The binder covered a stretch of replication factor A protein 3 from Palpitomonas bilix made up of a helix near the C-terminus, the loops on either side of it, and part of the neighbouring sheet and N-terminal segment. The structures described here were predicted, and each verdict on binding was calculated from those models rather than measured.

The target sequence was: MNSRRVSAQEVKTGAVGVGQQVTFVGRVASVNEGSAVFEDANKETLAVWAGLGTNYTAGTVFEVVGAVMEDRSIKESRCISFGEDFDLENYGSTLKLLKAKGSEIM

The starting design, a 70-residue minibinder, was: EEEEVEIEEVDEEATVEELRRRYGLDYEAVAESDNRYTLFLGRKDGKRIAVNARKSPDGLTYKVLQVIRR

Predicted complex (target, then binder):
Amino acid sequence: MNSRRVSAQEVKTGAVGVGQQVTFVGRVASVNEGSAVFEDANKETLAVWAGLGTNYTAGTVFEVVGAVMEDRSIKESRCISFGEDFDLENYGSTLKLLKAKGSEIM
Amino acid sequence: EEEEVEIEEVDEEATVEELRRRYGLDYEAVAESDNRYTLFLGRKDGKRIAVNARKSPDGLTYKVLQVIRR
Repeated sequence: MNSRRVSAQEVKTGAVGVGQQVTFVGRVASVNEGSAVFEDANKETLAVWAGLGTNYTAGTVFEVVGAVMEDRSIKESRCISFGEDFDLENYGSTLKLLKAKGSEIM
Repeated sequence: EEEEVEIEEVDEEATVEELRRRYGLDYEAVAESDNRYTLFLGRKDGKRIAVNARKSPDGLTYKVLQVIRR
């Protein structure tokens, strides 16, 4: 099953359905018990619920794969840390460019 | 204005290490469910670099689709 790369806005506005598996990339803005608020390349925020054993760290960029929840958050099933120095702006602008040109992407 | 973003389509097949060295790549953005396409990101000579590539069936090399420089 392909996991669509999505922005925080797409999740929050309902452009993707509840229960859909998505891939989201963002920087942790704040950490709560069992969850974190992420900020994506477009400066939009999104709540993400941690999977078993996951610890989010403020300032770190993660690639999160998870399901869209009824409250328009993501329940993480797996994630990969890209560190604090990951160029989120390059990621976001590149995806927009490639989508606009109709290029095949993840 | 057009010079700030350069898109080069190349016919190149290389390993991750060859791409990393050639383009100054630091990270790859890959969802496990979409492991056929990989977006590599990096910096070289003060510019941001992105490489969009398709993973070869054996998983050892990548066929580059675009190199984007800004």

The binder met this surface mainly with its strands. Its Leu39, Leu41, Ala50 and Ile68 lay against the target's Phe86 and the helical residues Tyr91, Thr94, Leu97 and Leu98. Binder Arg43 and Arg48 formed salt bridges with the acidic patch of target Asp87 and Glu89, while binder Tyr37 reached the target's tail, Glu104 to Met106. Each variant was built on, and compared with, the best design up to that point, called the parent sequence. All mutations were in the binder.

For the Arg70→Trp variant, predicted affinity fell relative to the parent sequence. Arg70, the binder's last residue, had hydrogen-bonded to Asn90, Ser93 and Thr94 on the target helix, and with tryptophan the complex could not be modelled reliably. A rigid ring was probably a poor substitute for a long, flexible donor able to reach several polar groups.

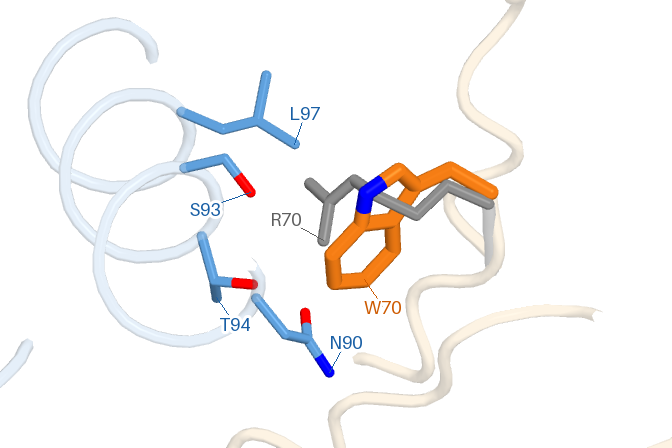
Arg70→Trp laid onto the parent's pose, with the old side chain gray, the new one orange, and target Asn90, Ser93, Thr94 and Leu97 blue. Each close-up shows one of several predicted models, with close polar atoms joined by dashes; the text goes by what most predictions agree on, which may be fewer bonds.

With Glu28→Val/Arg48→Lys/Ile68→Arg engineered in, the target was predicted to find the binder a much looser partner. No dependable pose emerged. In the parent, Glu28 had only grazed target Phe82, Arg48 had bridged to target Asp87 and Glu89, and Ile68 had covered target Leu97 and Leu98. Placing a charge against two leucines may have been costly, but the three mutations could not be judged separately.

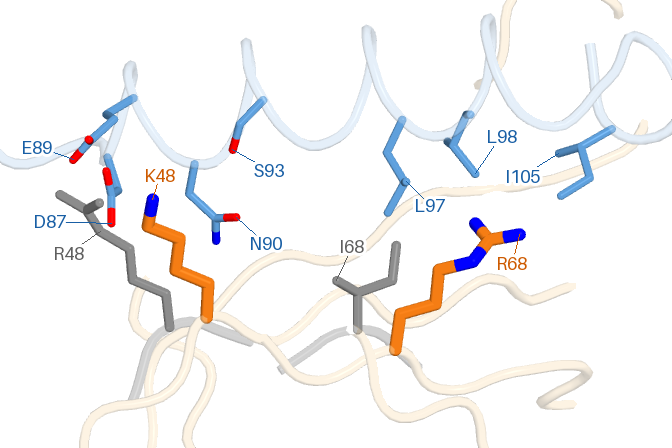
Arg48→Lys and Ile68→Arg, shown with target Asp87, Glu89, Asn90, Leu97 and Leu98.

Introduced into this binder, Ala29→Met/Glu32→Ala was a predicted improvement for binding. Ala29, on the third strand, had touched target Tyr91 and made a backbone hydrogen bond to target Arg5. Methionine reached the target's Phe82, Phe86 and Tyr91 together, and its flexible, nonpolar chain plausibly suited that aromatic cluster. Loop residue 32 gave up a salt bridge with target Arg78 and settled against target Ser3. A backbone bond from binder Val30 to target Glu63 was among the other contacts lost, yet the pair came out ahead and entered the parent sequence.

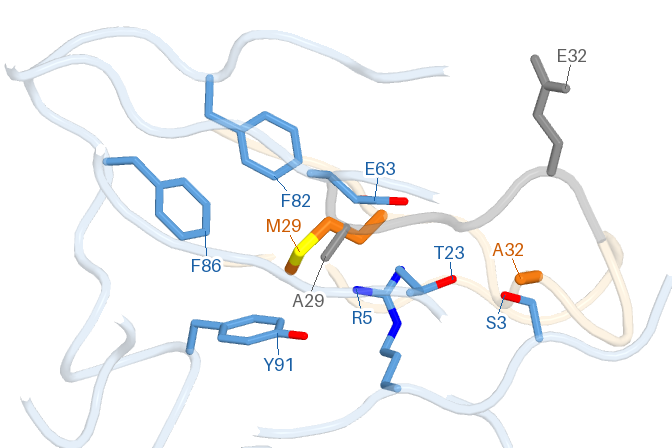
Ala29→Met and Glu32→Ala, shown with target Ser3, Arg5, Phe82, Phe86 and Tyr91.

For Val5→Leu/Tyr37→Leu/Arg48→Lys, computed affinity dropped sharply, and the binder's placement became uncertain. Binder Val5 had been peripheral, just brushing target Leu97, whereas Tyr37 had rested on target Ile105 and Arg48 had engaged the acidic patch. Each substitution looked fairly conservative, but keeping charge or hydrophobicity does not preserve shape.

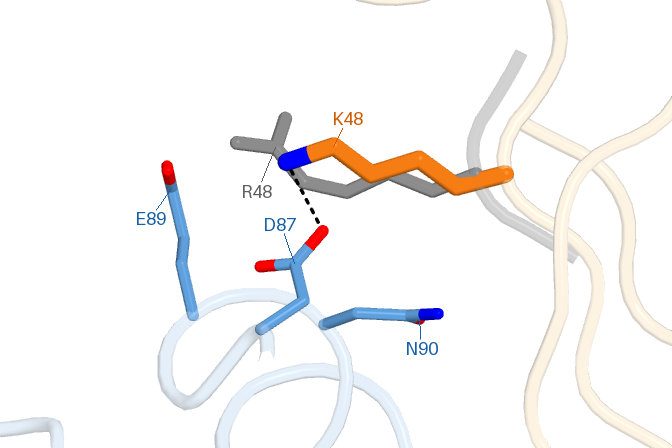
Arg48→Lys, shown with target Asp87, Glu89 and Asn90.

Given Arg70→Asn, the binder was expected to be a far looser partner for the target. In this parent the arginine had lain along target Ser93 and hydrogen-bonded to it, and asparagine hardly reached that residue. Taken with the tryptophan result, this suggested that the position needed both length and flexible hydrogen bonding.

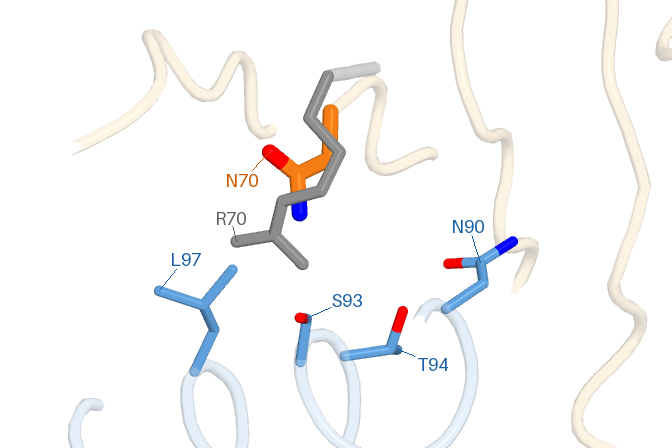
Arg70→Asn, shown with target Asn90, Ser93, Thr94 and Leu97.

Ala31→Val/Leu39→Ala/Ala50→Glu was a large setback for predicted binding, leaving no trustworthy model of the complex. Binder Ala31 had sat at the fringe of the target's tail, while Leu39 and Ala50, on adjacent strands, had both contacted target Thr94. Shrinking the leucine could have opened a cavity, and the glutamate could have buried an unpaired charge, though neither explanation was tested alone.

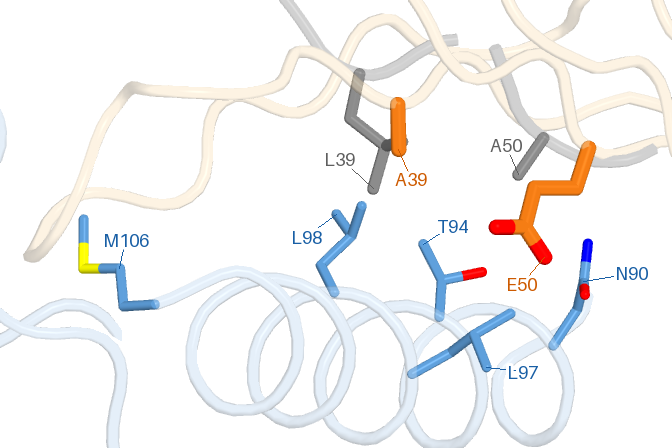
Ala50→Glu and Leu39→Ala, shown with target Asn90, Thr94, Leu97, Leu98 and Met106.

For the Tyr37→Lys/Arg70→Val variant, modelled affinity fell steeply. The mutations removed the ring that had lain on target Ile105 and the hydrogen bond to target Ser93, and no convincing pose remained. Lysine offers no flat face to an isoleucine, and valine has no side-chain donor. Since replacing Arg70 alone had already hurt, the result said little about position 37 itself.

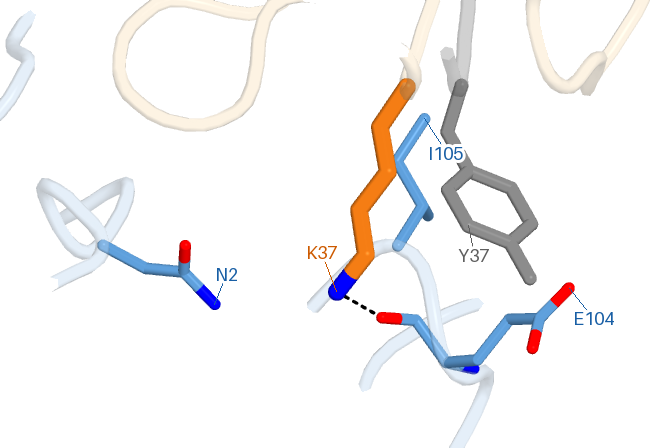
Tyr37→Lys, shown with target Asn2, Glu104 and Ile105.

With Gln66→Arg/Ile68→Thr on its sixth strand, the binder was predicted to become a looser partner. Position 66 made only glancing contacts before and after. Ile68 had rested against target Leu98, but the smaller, more polar threonine merely skimmed target Thr94 and Leu97. Farther away, binder Met29 lost touch with target Phe82 and Phe86. Thinner cover of the leucines was one likely cost, and an arginine near target Lys101 may have been another.

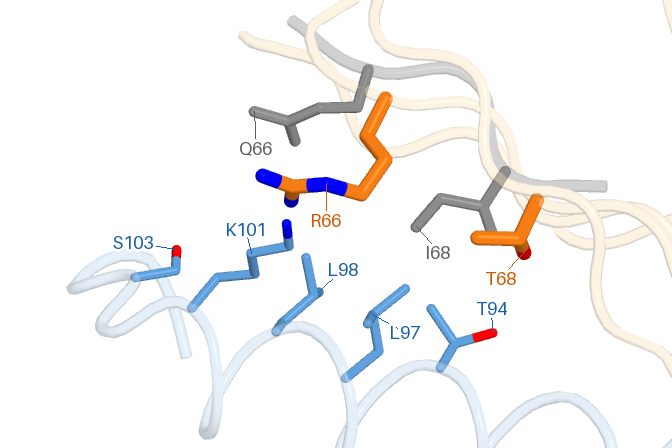
Gln66→Arg and Ile68→Thr, shown with target Thr94, Leu97, Leu98 and Lys101.

Introduced together, Gly42→His/Arg48→His was a major predicted setback, and the models gave no credible binding arrangement. The backbone of binder Gly42 had hydrogen-bonded to target Asn90, so adding a side chain may have crowded a close approach. At position 48, a mostly uncharged histidine would be unlikely to keep the salt bridges to target Asp87 and Glu89. Which change mattered more was unresolved.

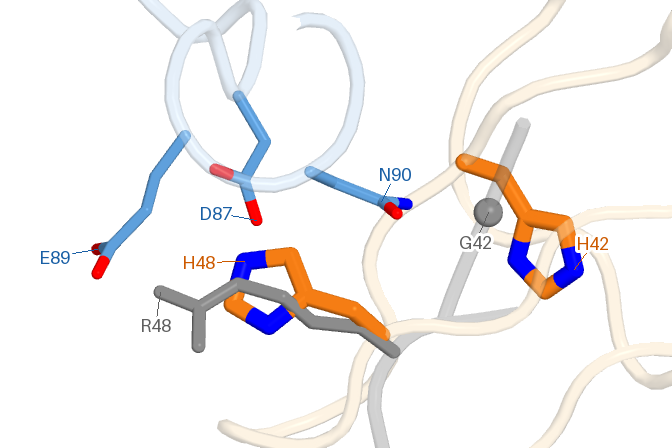
Arg48→His and Gly42→His laid onto the parent's pose, with target Asp87, Glu89 and Asn90.

For the Asn52→Tyr variant, predicted affinity rose. Asn52, on the fifth strand, had touched target Leu98 and Ile105. Tyrosine kept the contact with Leu98, reached target Ser103 and hydrogen-bonded to the backbone of target Glu104. Because this was a lone mutation, the gain could be assigned to it, probably because a ring better filled the space between the helix and the tail. Tyr52 joined the parent sequence.

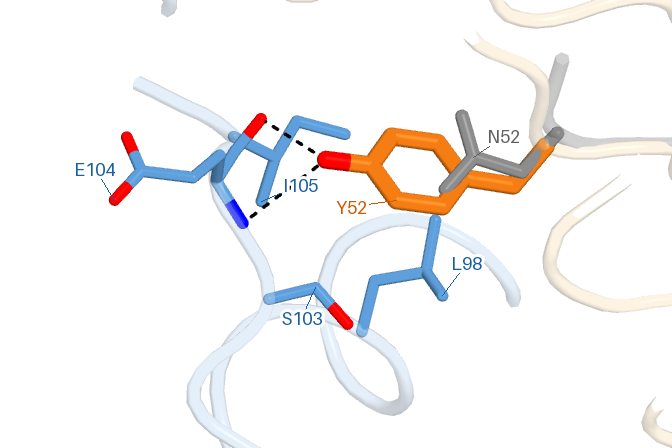
Asn52→Tyr, shown with target Leu98, Ser103, Glu104 and Ile105.

Once Ser33→Gln/Leu41→Phe was engineered in, the target was expected to find the binder a tighter partner. Leu41, on the fourth strand, had contacted target Phe86 and Tyr91, and phenylalanine kept both while extending to target Asn90 and Thr94. In the loop, position 33 went from simply touching target Asn2 to making a backbone hydrogen bond with it. Binder Leu39 lost its contact with Thr94, and binder Arg48 drew back a little from target Asp87. The broader ring seemed a good match for the aromatic cluster, although the gain belonged to the pair, and both were carried forward.

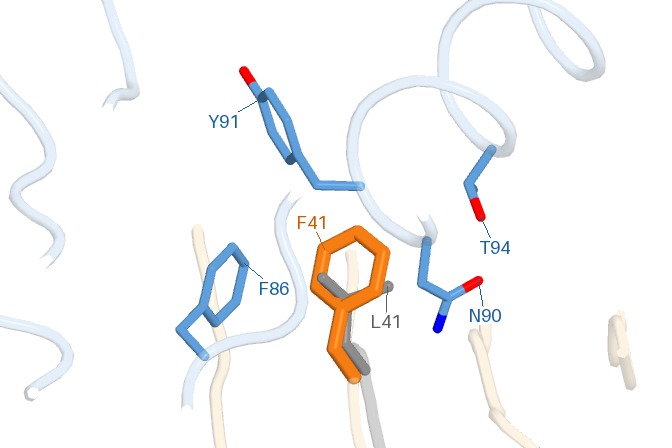
Leu41→Phe, shown with target Phe86, Asn90, Tyr91 and Thr94.

Added to that parent, Ala31→Ser/Tyr52→Phe/Gln66→Leu was a computed improvement for binding. Ala31 had made a backbone-to-backbone hydrogen bond with target Met106, whereas serine lay against Met106 and bonded to the backbone of target Ile105. Phe52 gave up the tyrosine's bond to target Glu104 but gathered the target's Leu98, Ile105 and Met106 around its ring. Leu66 turned a marginal contact into packing against target Lys101, whose long aliphatic stem can suit a nonpolar neighbour. Binder Gln33 and Asp34 also closed onto Ile105, and binder Met29 reached target Val25. A snugger fit around the tail may have explained the gain, and all three mutations were kept.

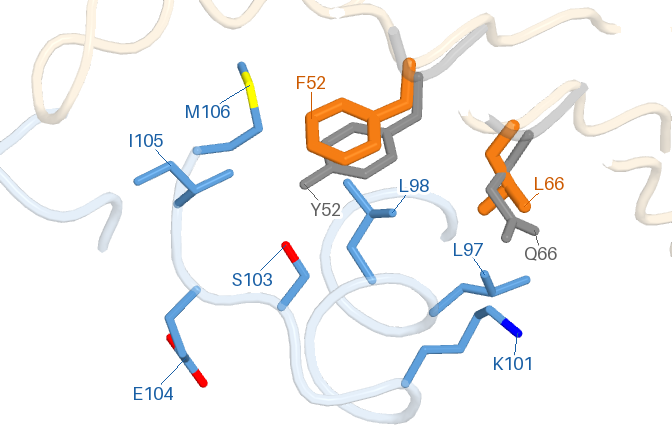
Tyr52→Phe and Gln66→Leu, shown with target Leu98, Lys101, Glu104, Ile105 and Met106.

For Arg36→Asn/Phe52→Tyr, predicted affinity stayed about level. Loop position 36 had no lasting contact with the target in either form. The restored tyrosine still lay against target Leu98 and Met106, and it exchanged packing on target Ile105 for a hydrogen bond to that residue's backbone. The trade appeared to be even, and the parent sequence was unchanged.

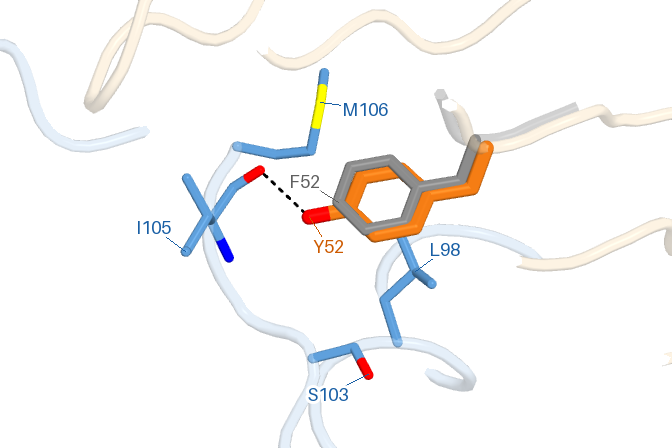
Phe52→Tyr, shown with target Leu98, Ser103, Ile105 and Met106.

With Ile49→Val/Phe52→Tyr, the binder was modelled as an essentially unchanged partner. Position 49 bonded to target Asn90 through its backbone, which valine did just as isoleucine had. Tyr52 behaved as in the previous variant, suggesting that the ring mattered more than the hydroxyl. Neither mutation was adopted.

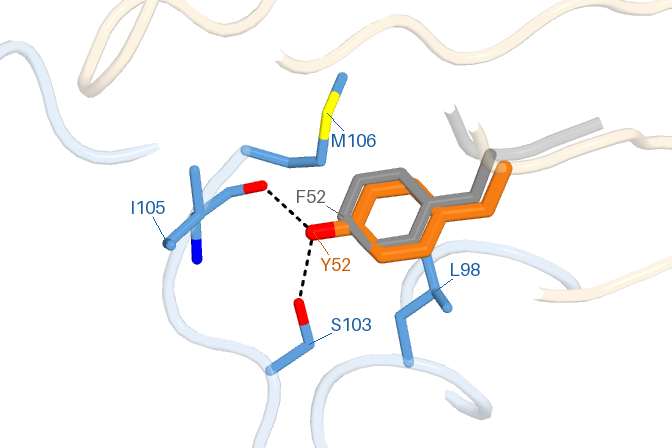
Phe52→Tyr in the variant also carrying Ile49→Val, shown with target Leu98, Ser103, Ile105 and Met106.

Introduced into the binder, Leu39→Tyr/Phe52→Trp was a severe setback for predicted binding. Leu39 had fitted among target Thr94, Leu98 and Met106, while tyrosine contacted target Leu95 and Leu98 and bonded to the backbone of target Ile105. Trp52 kept Leu98 and touched target Ser103 but lost Ile105 and Met106. Binder Ser31 lost its hold on the tail as well, and Gln33 came away from Ile105. Two enlarged side chains in one region probably displaced the tail, at a cost that the new hydrogen bond did not repay.

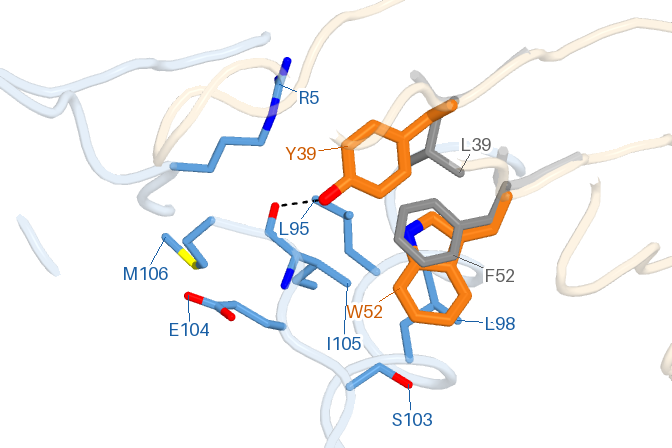
Leu39→Tyr and Phe52→Trp, shown with target Leu95, Leu98, Ser103, Ile105 and Met106.

For the Ile7→Met/Arg48→Ala variant, computed affinity held roughly steady. Methionine, on the first strand, kept the isoleucine's contact with target Leu97 and added target Lys101. Ala48 still touched target Asn90 but lost the salt bridges to target Asp87 and Glu89. Either those bridges contributed little, as is common for exposed ion pairs, or the methionine compensated. This cautioned against blaming position 48 for the earlier losses involving lysine and histidine. The parent sequence was retained.

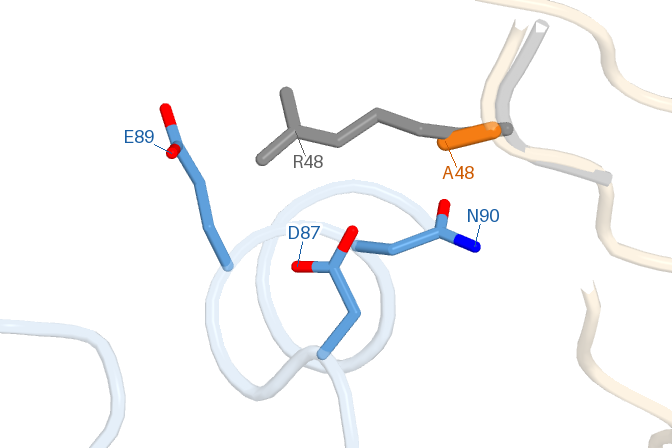
Arg48→Ala, shown with target Asp87, Glu89 and Asn90.

Carrying Glu28→Arg/Asp34→Glu, the binder was predicted to be a much looser partner. Where Glu28 had scarcely met target Phe82, arginine lay against Phe82 and Phe86, hydrogen-bonded to the Phe82 backbone and formed a salt bridge with target Asp85. Position 34 moved from target Ile105 to target Asn2. The binder's pose shifted, however, and its Tyr27 lost both phenylalanines while its Met29 lost target Val25. The arginine's attractive contacts seemed to have come at the expense of established packing.

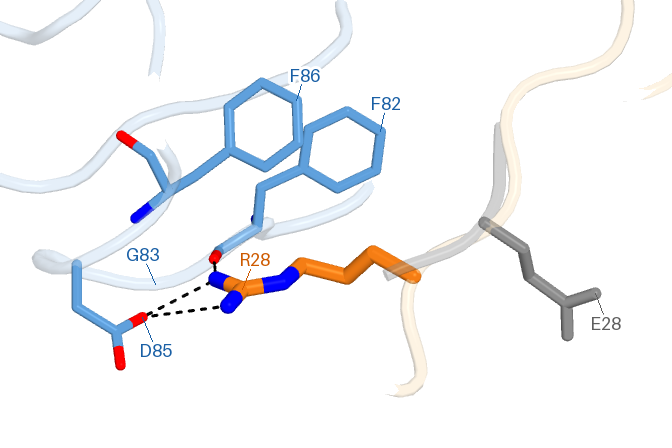
Glu28→Arg, shown with target Phe82, Gly83, Asp85 and Phe86.

On its own, Glu28→Lys was a large predicted setback for binding. Lysine pressed against target Phe82, as did binder Val30, and binder Ser31 gained a backbone bond to target Arg5. Meanwhile binder Tyr27 and Met29 both lost Phe82, and Met29 lost target Val25. The third strand had apparently reseated itself less favourably. The contacts did not reveal why, but the glutamate may have helped hold that strand in place despite hardly meeting the target.

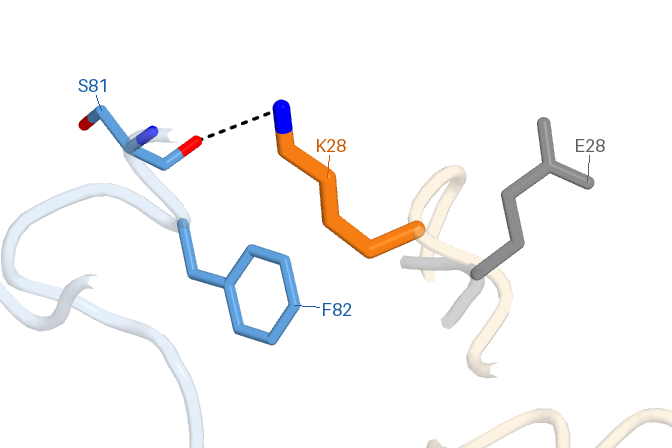
Glu28→Lys, shown with target Ser81 and Phe82.

For Glu28→Lys/Phe52→Tyr/Lys63→Arg, predicted affinity fell far below that of the parent sequence. Lys28 again met target Phe82, the pose shifted, and binder Tyr27 and Met29 lost contacts much as before. Tyr52 retained only target Leu98, and binder position 63 made no consistent contact as either residue. Since Glu28→Lys alone had caused a large loss and Phe52→Tyr had been tolerated, position 28 was the likeliest cause.

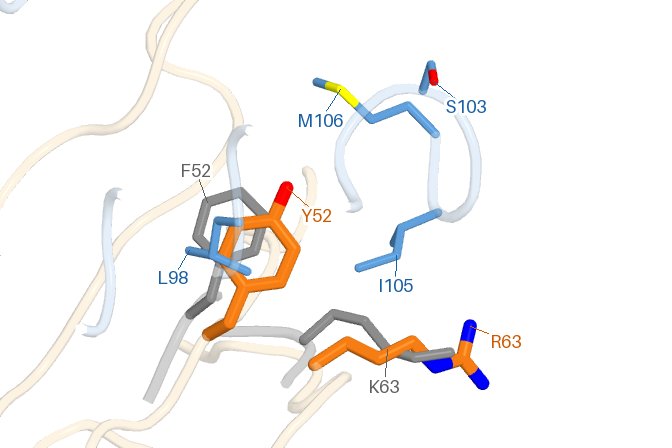
Phe52→Tyr and Lys63→Arg, shown with target Leu98, Ser103, Ile105 and Met106.

The best design overall was therefore the one completed by Ala31→Ser/Tyr52→Phe/Gln66→Leu. It differed from the start by Ala29→Met/Ala31→Ser/Glu32→Ala/Ser33→Gln/Leu41→Phe/Asn52→Phe/Gln66→Leu, and was predicted to bind far better, with a confidently modelled interface.

Its sequence was: EEEEVEIEEVDEEATVEELRRRYGLDYEMVSAQDNRYTLFFGRKDGKRIAVFARKSPDGLTYKVLLVIRR

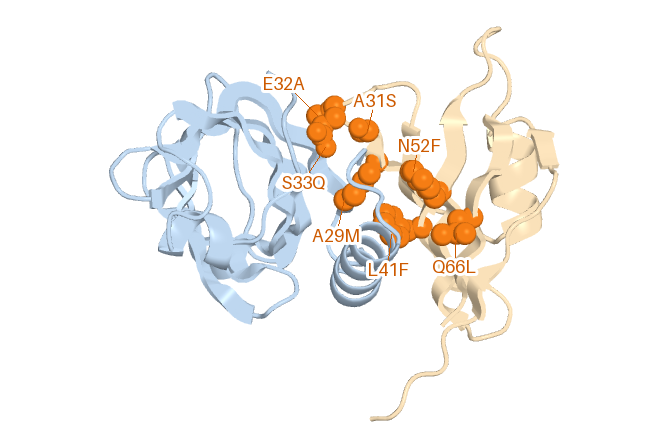
The final complex, with the target pale blue, the binder pale orange and the side chains that differ from the start as orange spheres.

The predictions favoured a binder that filled two nonpolar regions of this target. The cluster of target Phe82, Phe86 and Tyr91 was best served by aromatic side chains at binder positions 27 and 41 with a flexible methionine at 29. The region formed by target Leu98, Ile105 and Met106 took phenylalanine or tyrosine at binder position 52, with a medium-sized leucine at 39 and the ring of Tyr37 and a small polar residue at 31 against the tail. Along the target helix, the preferred design kept binder positions 7, 66 and 68 nonpolar, Gly42 and Ala50 small, and a long hydrogen-bonding arginine at 70, while the salt bridges from binder Arg48 appeared more negotiable. The predictions argued against replacing Arg70, putting a positive residue in place of Glu28, or enlarging positions 39 and 52 together. Less directly, since the evidence came from combined mutations, they also discouraged charged or polar side chains at binder positions 50 and 68 and the loss of the ring at 37.